# Replacing residues in a minibinder against a Bradyrhizobium FCD domain-containing protein

The target was an FCD domain-containing protein from Bradyrhizobium, possibly a single domain of it.

Target sequence: MGRPMRRNFTLPELEQELFNLHEGAVHRMLRCDYERLFGENDAALGRLRNFAKSHDCVANFAEDAILFRRRLQADRTATPTG

The starting minibinder, 87 residues long: SILKRSAEELLSIIKNGSQKEIVKNLEKYFTLIESAAISEKKSKKMIKEIRFFKYIILFLPDLNKEDIAVFIESVDALLKKVLREIN

Co-folded model of the target and the binder:
């Protein structure tokens, strides 16, 4: 196994990364990987938002990267008890 | 230039405004900045970067206060980069 690093993430690999995030943890995806996986048009941004939501994450943009953050308990409600 | 002025105005709002005031101005200023960058024939890379920020602004309701702060820092960085490239 002389090839431990492959930076061309597939969509299933991204899904695995997001699945493994602890609450509040962040996965950083390069903008070029975003463009390859989702595209460069308005529809791609909608797909990104929906994809993040389906994995219990929020998507954000920072420093030529897409940030996926696992939702916090507080994000869902300000007060978890009634 | 319109691009320079619009970027400088948004930076001033970021420096002086509350998060709520900043967020209320983002869509307007990014529309101006995108339009100005296109009109002034800036690089496709710069225009694409401005467009990504503009679209993410539309999804800000999904973000909490801390996420929005991270995004605003990224907006600040983008605007400063744009201003450097104009010179």
């Amino acid at each position: 196994m002389g090839r431990p690093m492959r930076r061309n993430f597939t969509l299933p690999e991204l899904e695995q990364e997001l699945f493994n995030l602890h609450e509040g943890a962040v996965h950083r995806m390069l903008r070029c990987d975003y463009e390859r996986l989702f595209g460069e048009n308005d529809a791609a941004l909608g797909r990104l938002r929906n994809f993040a939501k389906s994995h219990d994450c929020v998507a954000n943009f920072a420093e030529d990267a897409i940030l996926f953050r696992r939702r916090l308990q507080a994000d869902r409600t300000a007060t978890p008890t009634g | 230039s319109i691009l320079k002025r619009s970027a400088e105005e948004l930076l001033s709002i970021i420096k002086n405004g509350s998060q709520k005031e900043i967020v209320k101005n983002l869509e307007k200023y990014f529309t101006l900045i995108e339009s100005a960058a296109i009109s002034e024939k800036k690089s496709k890379k710069m225009i694409k970067e401005i467009r990504f920020f503009k679209y993410i602004i539309l999804f800000l309701p999904d973000l909490n206060k801390e996420d929005i702060a991270v995004f605003i820092e990224s907006v600040d960085a983008l605007l400063k980069k744009v201003l450097r490239e104009i010179n």

The site on the target spanned helices, strands and loops. It combined nonpolar residues, including L45, L48, V58, A59, F61 and I66, with charged ones such as R31, E35, E40, R49 and R69. The binder faced it with its third and fourth helices and the loop between them.

Nothing was measured in a lab: the structures were predicted, and a computed score for the interface decided each outcome. Each step made one or more replacements in the running best, initially the starting design, and was compared with it.

## Step 1: D67N

Binder D67, in helix 4, formed a salt bridge with target R69 and a backbone hydrogen bond with target N60. Replacing it with asparagine gave a design far inferior by the score.

The variant could not be placed reliably on the target. Asparagine has nearly the shape of aspartate without the charge, so the attraction to target R69 probably mattered.

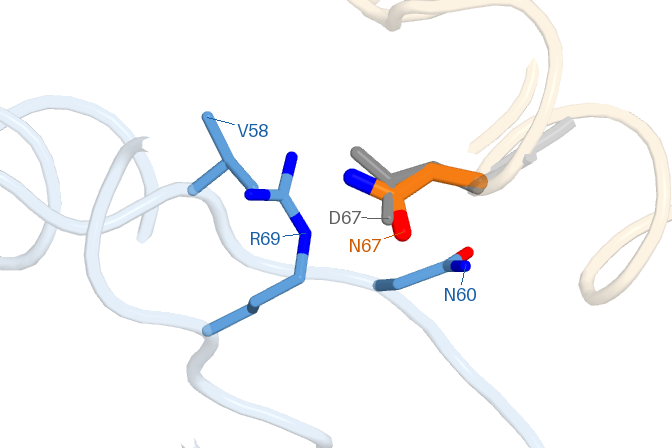
D67N overlaid on the earlier pose, with the old side chain gray, the new one orange and target V58, N60 and R69 blue. Only one of the repeated predictions is pictured each time, with dashes for its possible hydrogen bonds; the text counts only contacts that most of the models share.

## Step 2: D62Y+N64H+D67Y

Binder D62, in helix 3, paired with target R49, as D67 did with target R69. Between them, loop residue N64 grazed target R69, L72 and D75. By the score, this combination was far inferior.

No dependable pose emerged. Removing both acidic partners of the arginines was a plausible cause, though the three effects could not be separated.

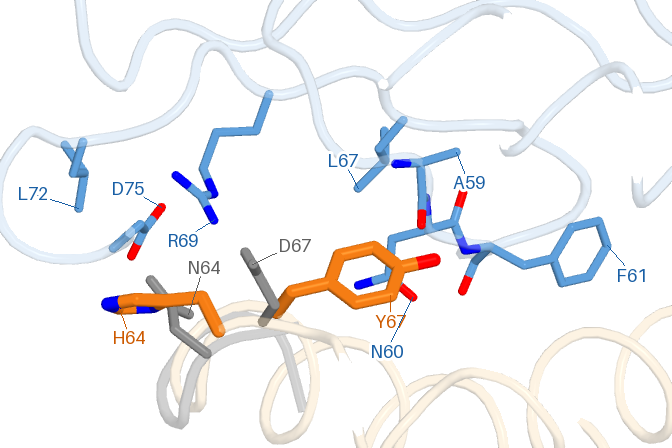
D67Y and N64H overlaid on the earlier pose, near target N60, R69, L72 and D75.

## Step 3: D62W+N64E+D67Y

The same two salt-bridging aspartates became aromatic, while the lightly engaged binder N64 became glutamate. The result scored as far inferior to the start.

Its placement was uncertain. A new negative charge in the loop apparently could not stand in for those removed on either side.

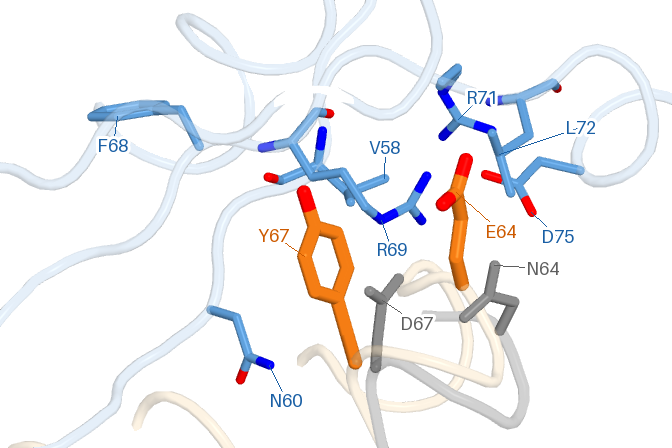
D67Y and N64E overlaid on the earlier pose, beside target N60, R69, R71 and D75.

## Step 4: E49V+Y55F+D67N

In binder helix 3, E49 brushed target R31, and Y55 lay against target D42 and L45, hydrogen bonding to the former. Both changed along with D67, the partner of target R69. This variant proved far inferior by the score.

There was no trustworthy pose to inspect. D67N had caused a large drop alone, so little could be inferred about its companions.

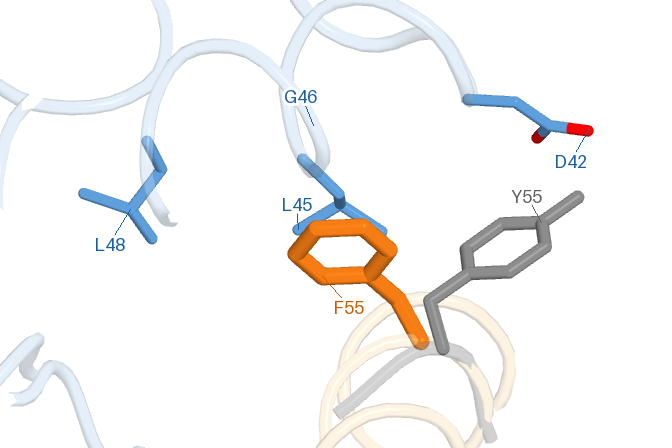
Y55F overlaid on the earlier pose, with target D42, L45, G46 and L48.

## Step 5: F53M+Y55G+L58F

Binder F53 and L58, both in helix 3, had no persistent target contact, whereas Y55 touched target D42 and L45. The new design was far superior by the score and became the running best.

Binder M53 now met target A62, F58 rested on target L45, G46 and R49, and G55 only skimmed target L45 and F61. Binder F52 exchanged target L45 for A65 and I66. Removing the tyrosine may have let the helix settle while the new ring covered nonpolar surface, but no replacement was tested alone.

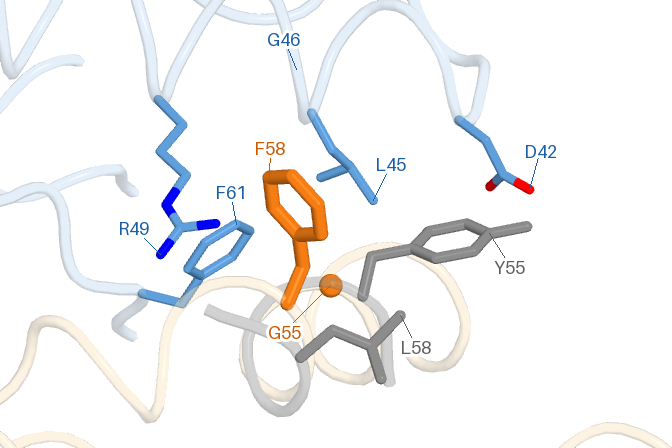
Y55G and L58F, with target D42, L45, G46, R49 and F61.

## Step 6: F52Y+F58L+V70Y

Binder F52 sat among target R31, Y34, F61, D64, A65 and I66. F58 covered target L45, G46 and R49, and V70, in helix 4, just reached target N60 and L67. The score marked the variant as far inferior.

The prediction gave no reliable arrangement. A buried hydroxyl at position 52, the lost ring at 58 or crowding at 70 could each have contributed.

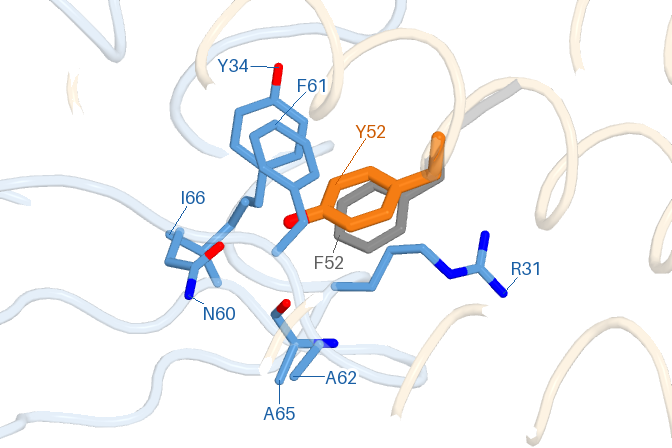
F52Y overlaid on the earlier pose, among target R31, Y34, F61 and I66.

## Step 7: M53V+G55S+F59L

Binder M53 touched target A62, G55 lay near target L45 and F61, and F59, also in helix 3, nestled against target L45, L48, R49, A59 and F61. Together the replacements were inferior by the score.

Binder V53 met target F61 and S55 met target L45, but L59 kept only target R49 and A59. Leucine probably filled this nonpolar patch less well, although the other changes may also have cost something.

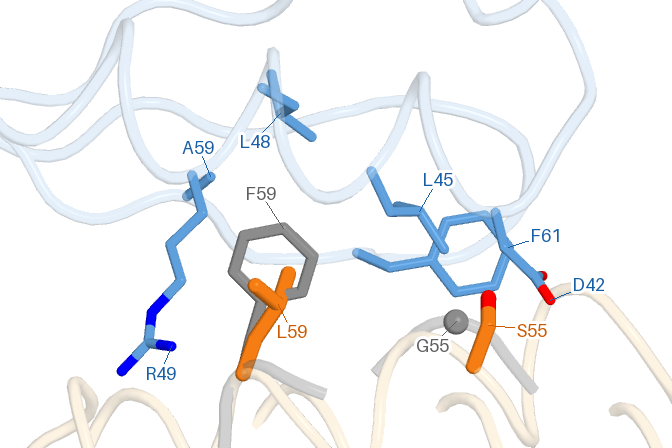
F59L and G55S, with target L45, L48, R49, A59 and F61.

## Step 8: D62W

Binder D62, the salt-bridge partner of target R49, was now replaced alone. Tryptophan was far inferior by the score.

The binder had no convincing placement. Loss of the charge pair was a likely reason, though the bulky ring might also have been hard to accommodate.

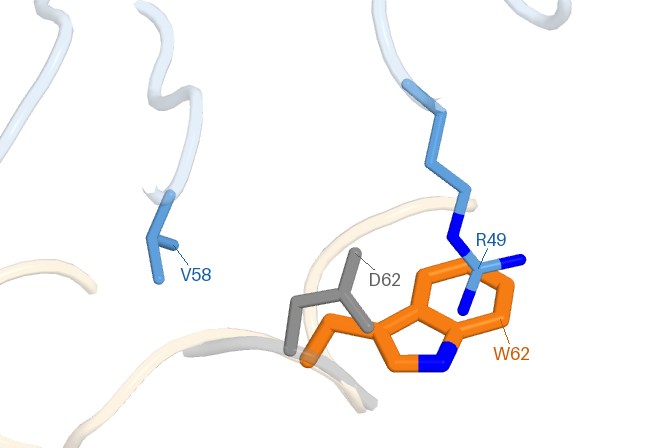
D62W overlaid on the earlier pose, beside target R49 and V58.

## Step 9: N64L

In the binder's loop, N64 made only glancing contact with target R69, L72 and D75. With leucine there, the design scored as far inferior.

Binder L64 pressed against target R69 and L72, E49 gained a salt bridge to target R31, and F52 lost target A65. These contacts did not explain so large a drop. Asparagine may have supported a loop shape that leucine adopts less readily.

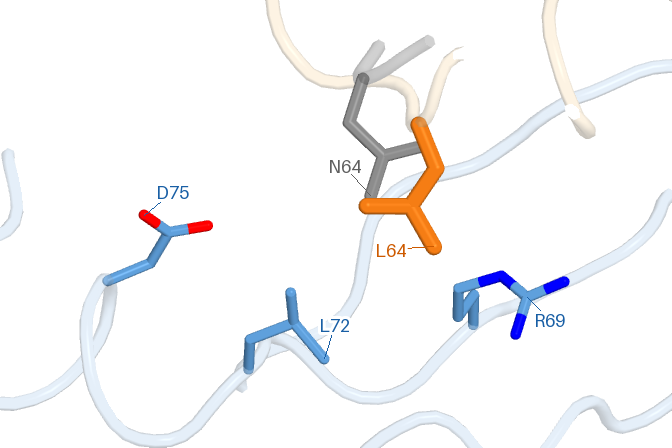
N64L, with target R69, L72 and D75.

## Step 10: I56F

Binder I56, in helix 3, leaned on target N60 and F61. Phenylalanine came out about level by the score and was not carried forward.

The ring kept both contacts and also reached target L45, L48 and I66, while binder F52 lost target A65 and M53 moved from target A62 to F61. The extra packing may have been offset by these neighboring adjustments.

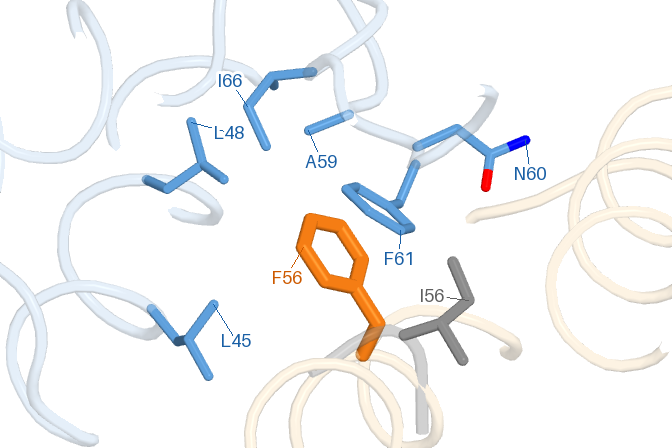
I56F, among target L45, L48, N60, F61 and I66.

## Step 11: F52W+F58E+F59L

Three binder phenylalanines changed: F52, beside target R31 and Y34, and F58 and F59, both against target L45 and R49. By the score, the outcome was far inferior.

Binder W52 retained most of the old contacts, but E58 hardly reached target R49 and L59 held only target A59. Uncovering target L45 seemed a likely cause, and the glutamate formed no salt bridge in return.

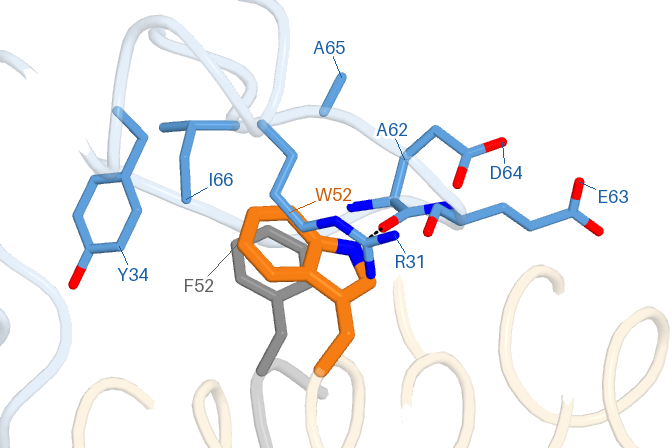
F52W, with target R31, Y34, D64, A65 and I66.

## Step 12: I56W+F58E+D67E

Binder I56 touched target N60 and F61, F58 lay over target L45, G46 and R49, and D67 engaged target N60 and R69. The variant was inferior by the score.

The pose shifted. Binder W56 spread across the nonpolar patch, E58 made a backbone hydrogen bond with target R49, and E67 preserved both interactions of the aspartate. Keeping that charge may have limited the damage from a lost ring or added bulk.

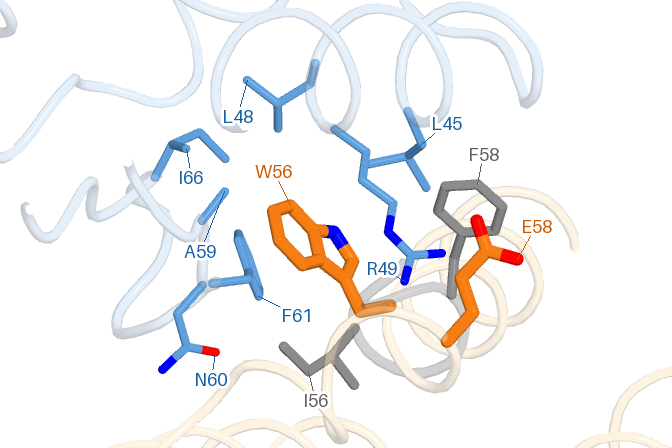
I56W and F58E, near target L45, L48, R49, F61 and I66.

## Step 13: K48R+F58L+F59M

Binder K48, in helix 3, bridged to target E35 and E40, close to the like charge of target R31. F58 and F59 shared target L45 and R49. Replacing all three left the design inferior by the score.

Binder R48 had no lasting contact, L58 merely grazed target R49, and M59 touched target R49 and A59. Though chemically mild, the replacements removed salt bridges and aromatic packing, either of which could explain the decline.

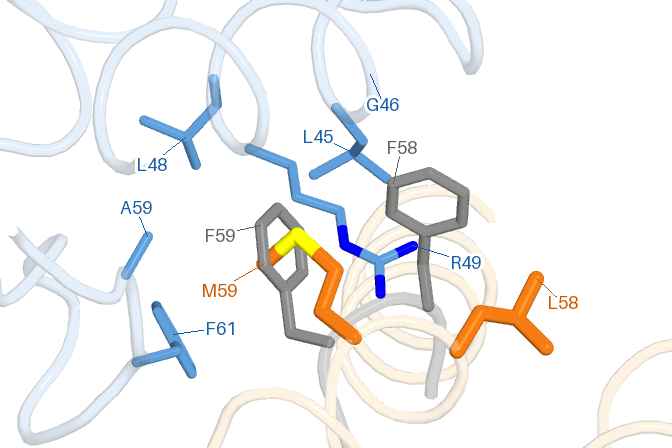
F59M and F58L, with target L45, G46, R49, A59 and F61.

## Step 14: L32K+E49N+I56F

Binder L32, in helix 2, had no regular target contact, E49 sat near the similarly charged target D64, and I56 met target N60 and F61. The score was essentially unchanged, so the running best stayed.

Binder K32 remained uninvolved, N49 hydrogen bonded to target R31, and F56 again packed broadly, while F58 lost target L45. Any gain from easing charge repulsion was apparently small or cancelled out.

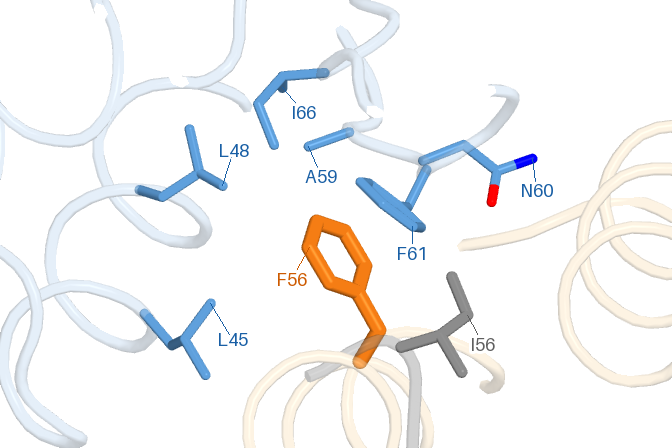
I56F, beside target L45, L48, A59, N60, F61 and I66.

## Step 15: I56G

This replacement removed the binder side chain that rested on target N60 and F61. Glycine was superior by the score, and the variant became the running best.

Binder G56 scarcely touched target F61, L63 gained target V58, and F58 lost target G46. The contacts offered no clear explanation. Since phenylalanine had been tolerated here, simple crowding was unlikely to be the whole story; glycine perhaps allowed a subtly better seating of the helix.

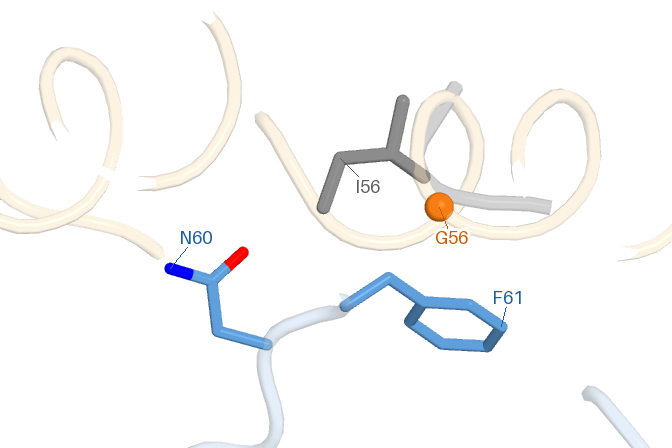
I56G, with target N60 and F61.

## Step 16: I22V+F58Y+L63F

Binder I22, in helix 2, lacked a consistent target contact. F58 lay on target L45 and R49, and loop residue L63 on target V58 and N60. The variant roughly tied with the running best by the score and was not kept.

Binder V22 stayed out of contact, Y58 touched its partners only lightly, and F63 retained those of the leucine. Binder S74 gained a hydrogen bond to the backbone of target F61, possibly balancing the looser packing.

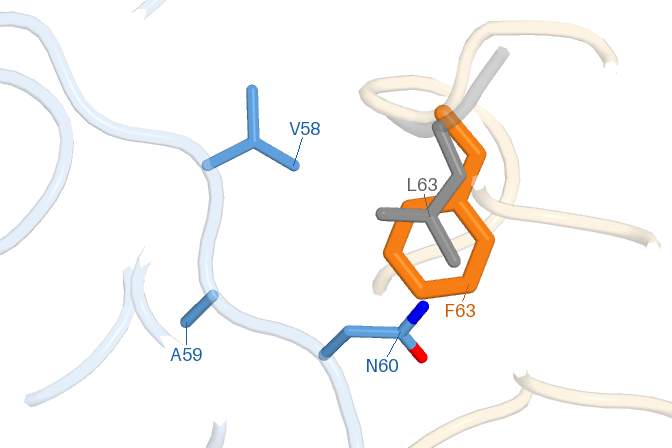
L63F, with target V58, A59 and N60.

## Step 17: G55Q

Binder G55 was only just in contact with target L45 and F61. Glutamine in its place scored as inferior.

The new side chain packed against both, but binder F58 lost its packing on target L45 and R49, gaining a backbone hydrogen bond to the latter. Binder K48 also lost its bridge to target E40. A side chain at position 55 probably competed with F58 for the same surface.

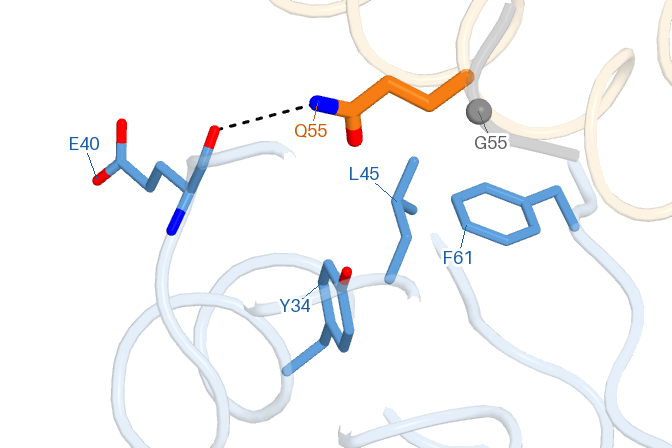
G55Q, near target Y34, E40, L45 and F61.

## Step 18: F52D

The ring of binder F52 contacted target R31, Y34, F61, A65 and I66. Aspartate was about equal by the score, and the running best kept phenylalanine.

Binder D52 packed only against target R31 and sat near the like charge of target E35, while F58 regained target G46. The contacts did not account for this tolerance, which suggested that the ring contributed less than its many neighbors implied.

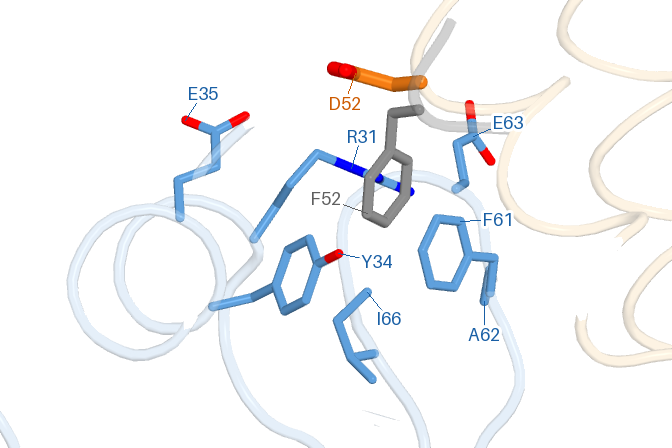
F52D, among target R31, Y34, E35, F61 and I66.

## Step 19: F52A+F59N+K81R

Binder F52 occupied the patch around target Y34, F59 lay against target L45, L48, R49, A59 and F61, and K81, in helix 4, brushed target E63. The score placed this variant as far inferior.

The pose moved, none of the new residues held a stable contact, and binder F58 lost target L45. Because position 52 had tolerated losing its ring, F59N was the likeliest cause, although it was not isolated.

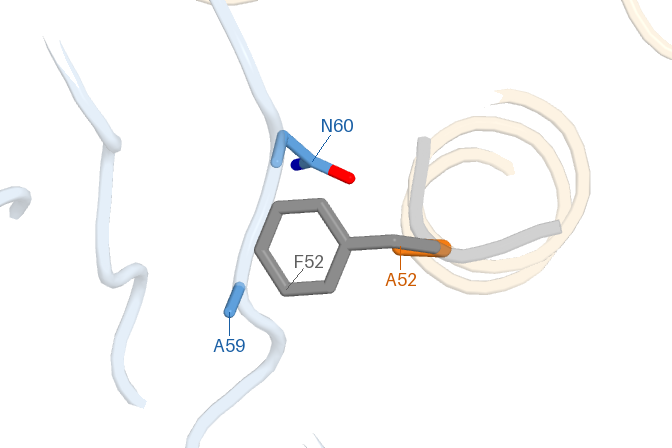
F52A, with the old binder overlaid on the new pose and target A59 and N60 shown.

## The resulting design

The best design overall carried F53M+Y55G+L58F from step 5 and I56G from step 15. It was far superior to the start by the score, and its interface was predicted with confidence.

Final sequence: SILKRSAEELLSIIKNGSQKEIVKNLEKYFTLIESAAISEKKSKKMIKEIRFMKGGIFFLPDLNKEDIAVFIESVDALLKKVLREIN

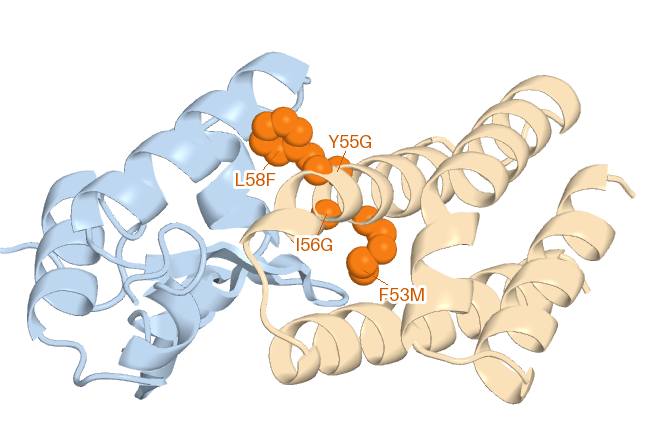
The whole final complex, with the target pale blue, the binder pale orange and the side chains that differ from the start as orange spheres.

## What this target wanted from a binder

The predictions favored an aromatic center supported by acidic side chains. Binder F58 and F59 covered target L45 and R49, with F59 extending to target L48, A59 and F61. Every variant that put a nonaromatic residue in place of either was inferior, though always alongside other replacements. Binder D62 and D67 paired with target R49 and R69, and the case for negative charge was clearest at position 67.

The predictions also favored glycine at binder positions 55 and 56, despite its usual cost to helix stability, and asparagine at 64. Binder K48 near target E35 and E40, M53 on target F61 and A62, and L63 on target V58 and N60 added to the interface, though none was tested alone. Position 52 tolerated aspartate in the final background.

The changes to avoid were removing either arginine's acidic partner, giving up the rings at binder positions 58 and 59, adding bulk at 55 and placing leucine at 64. More contact with the target did not by itself improve predicted binding.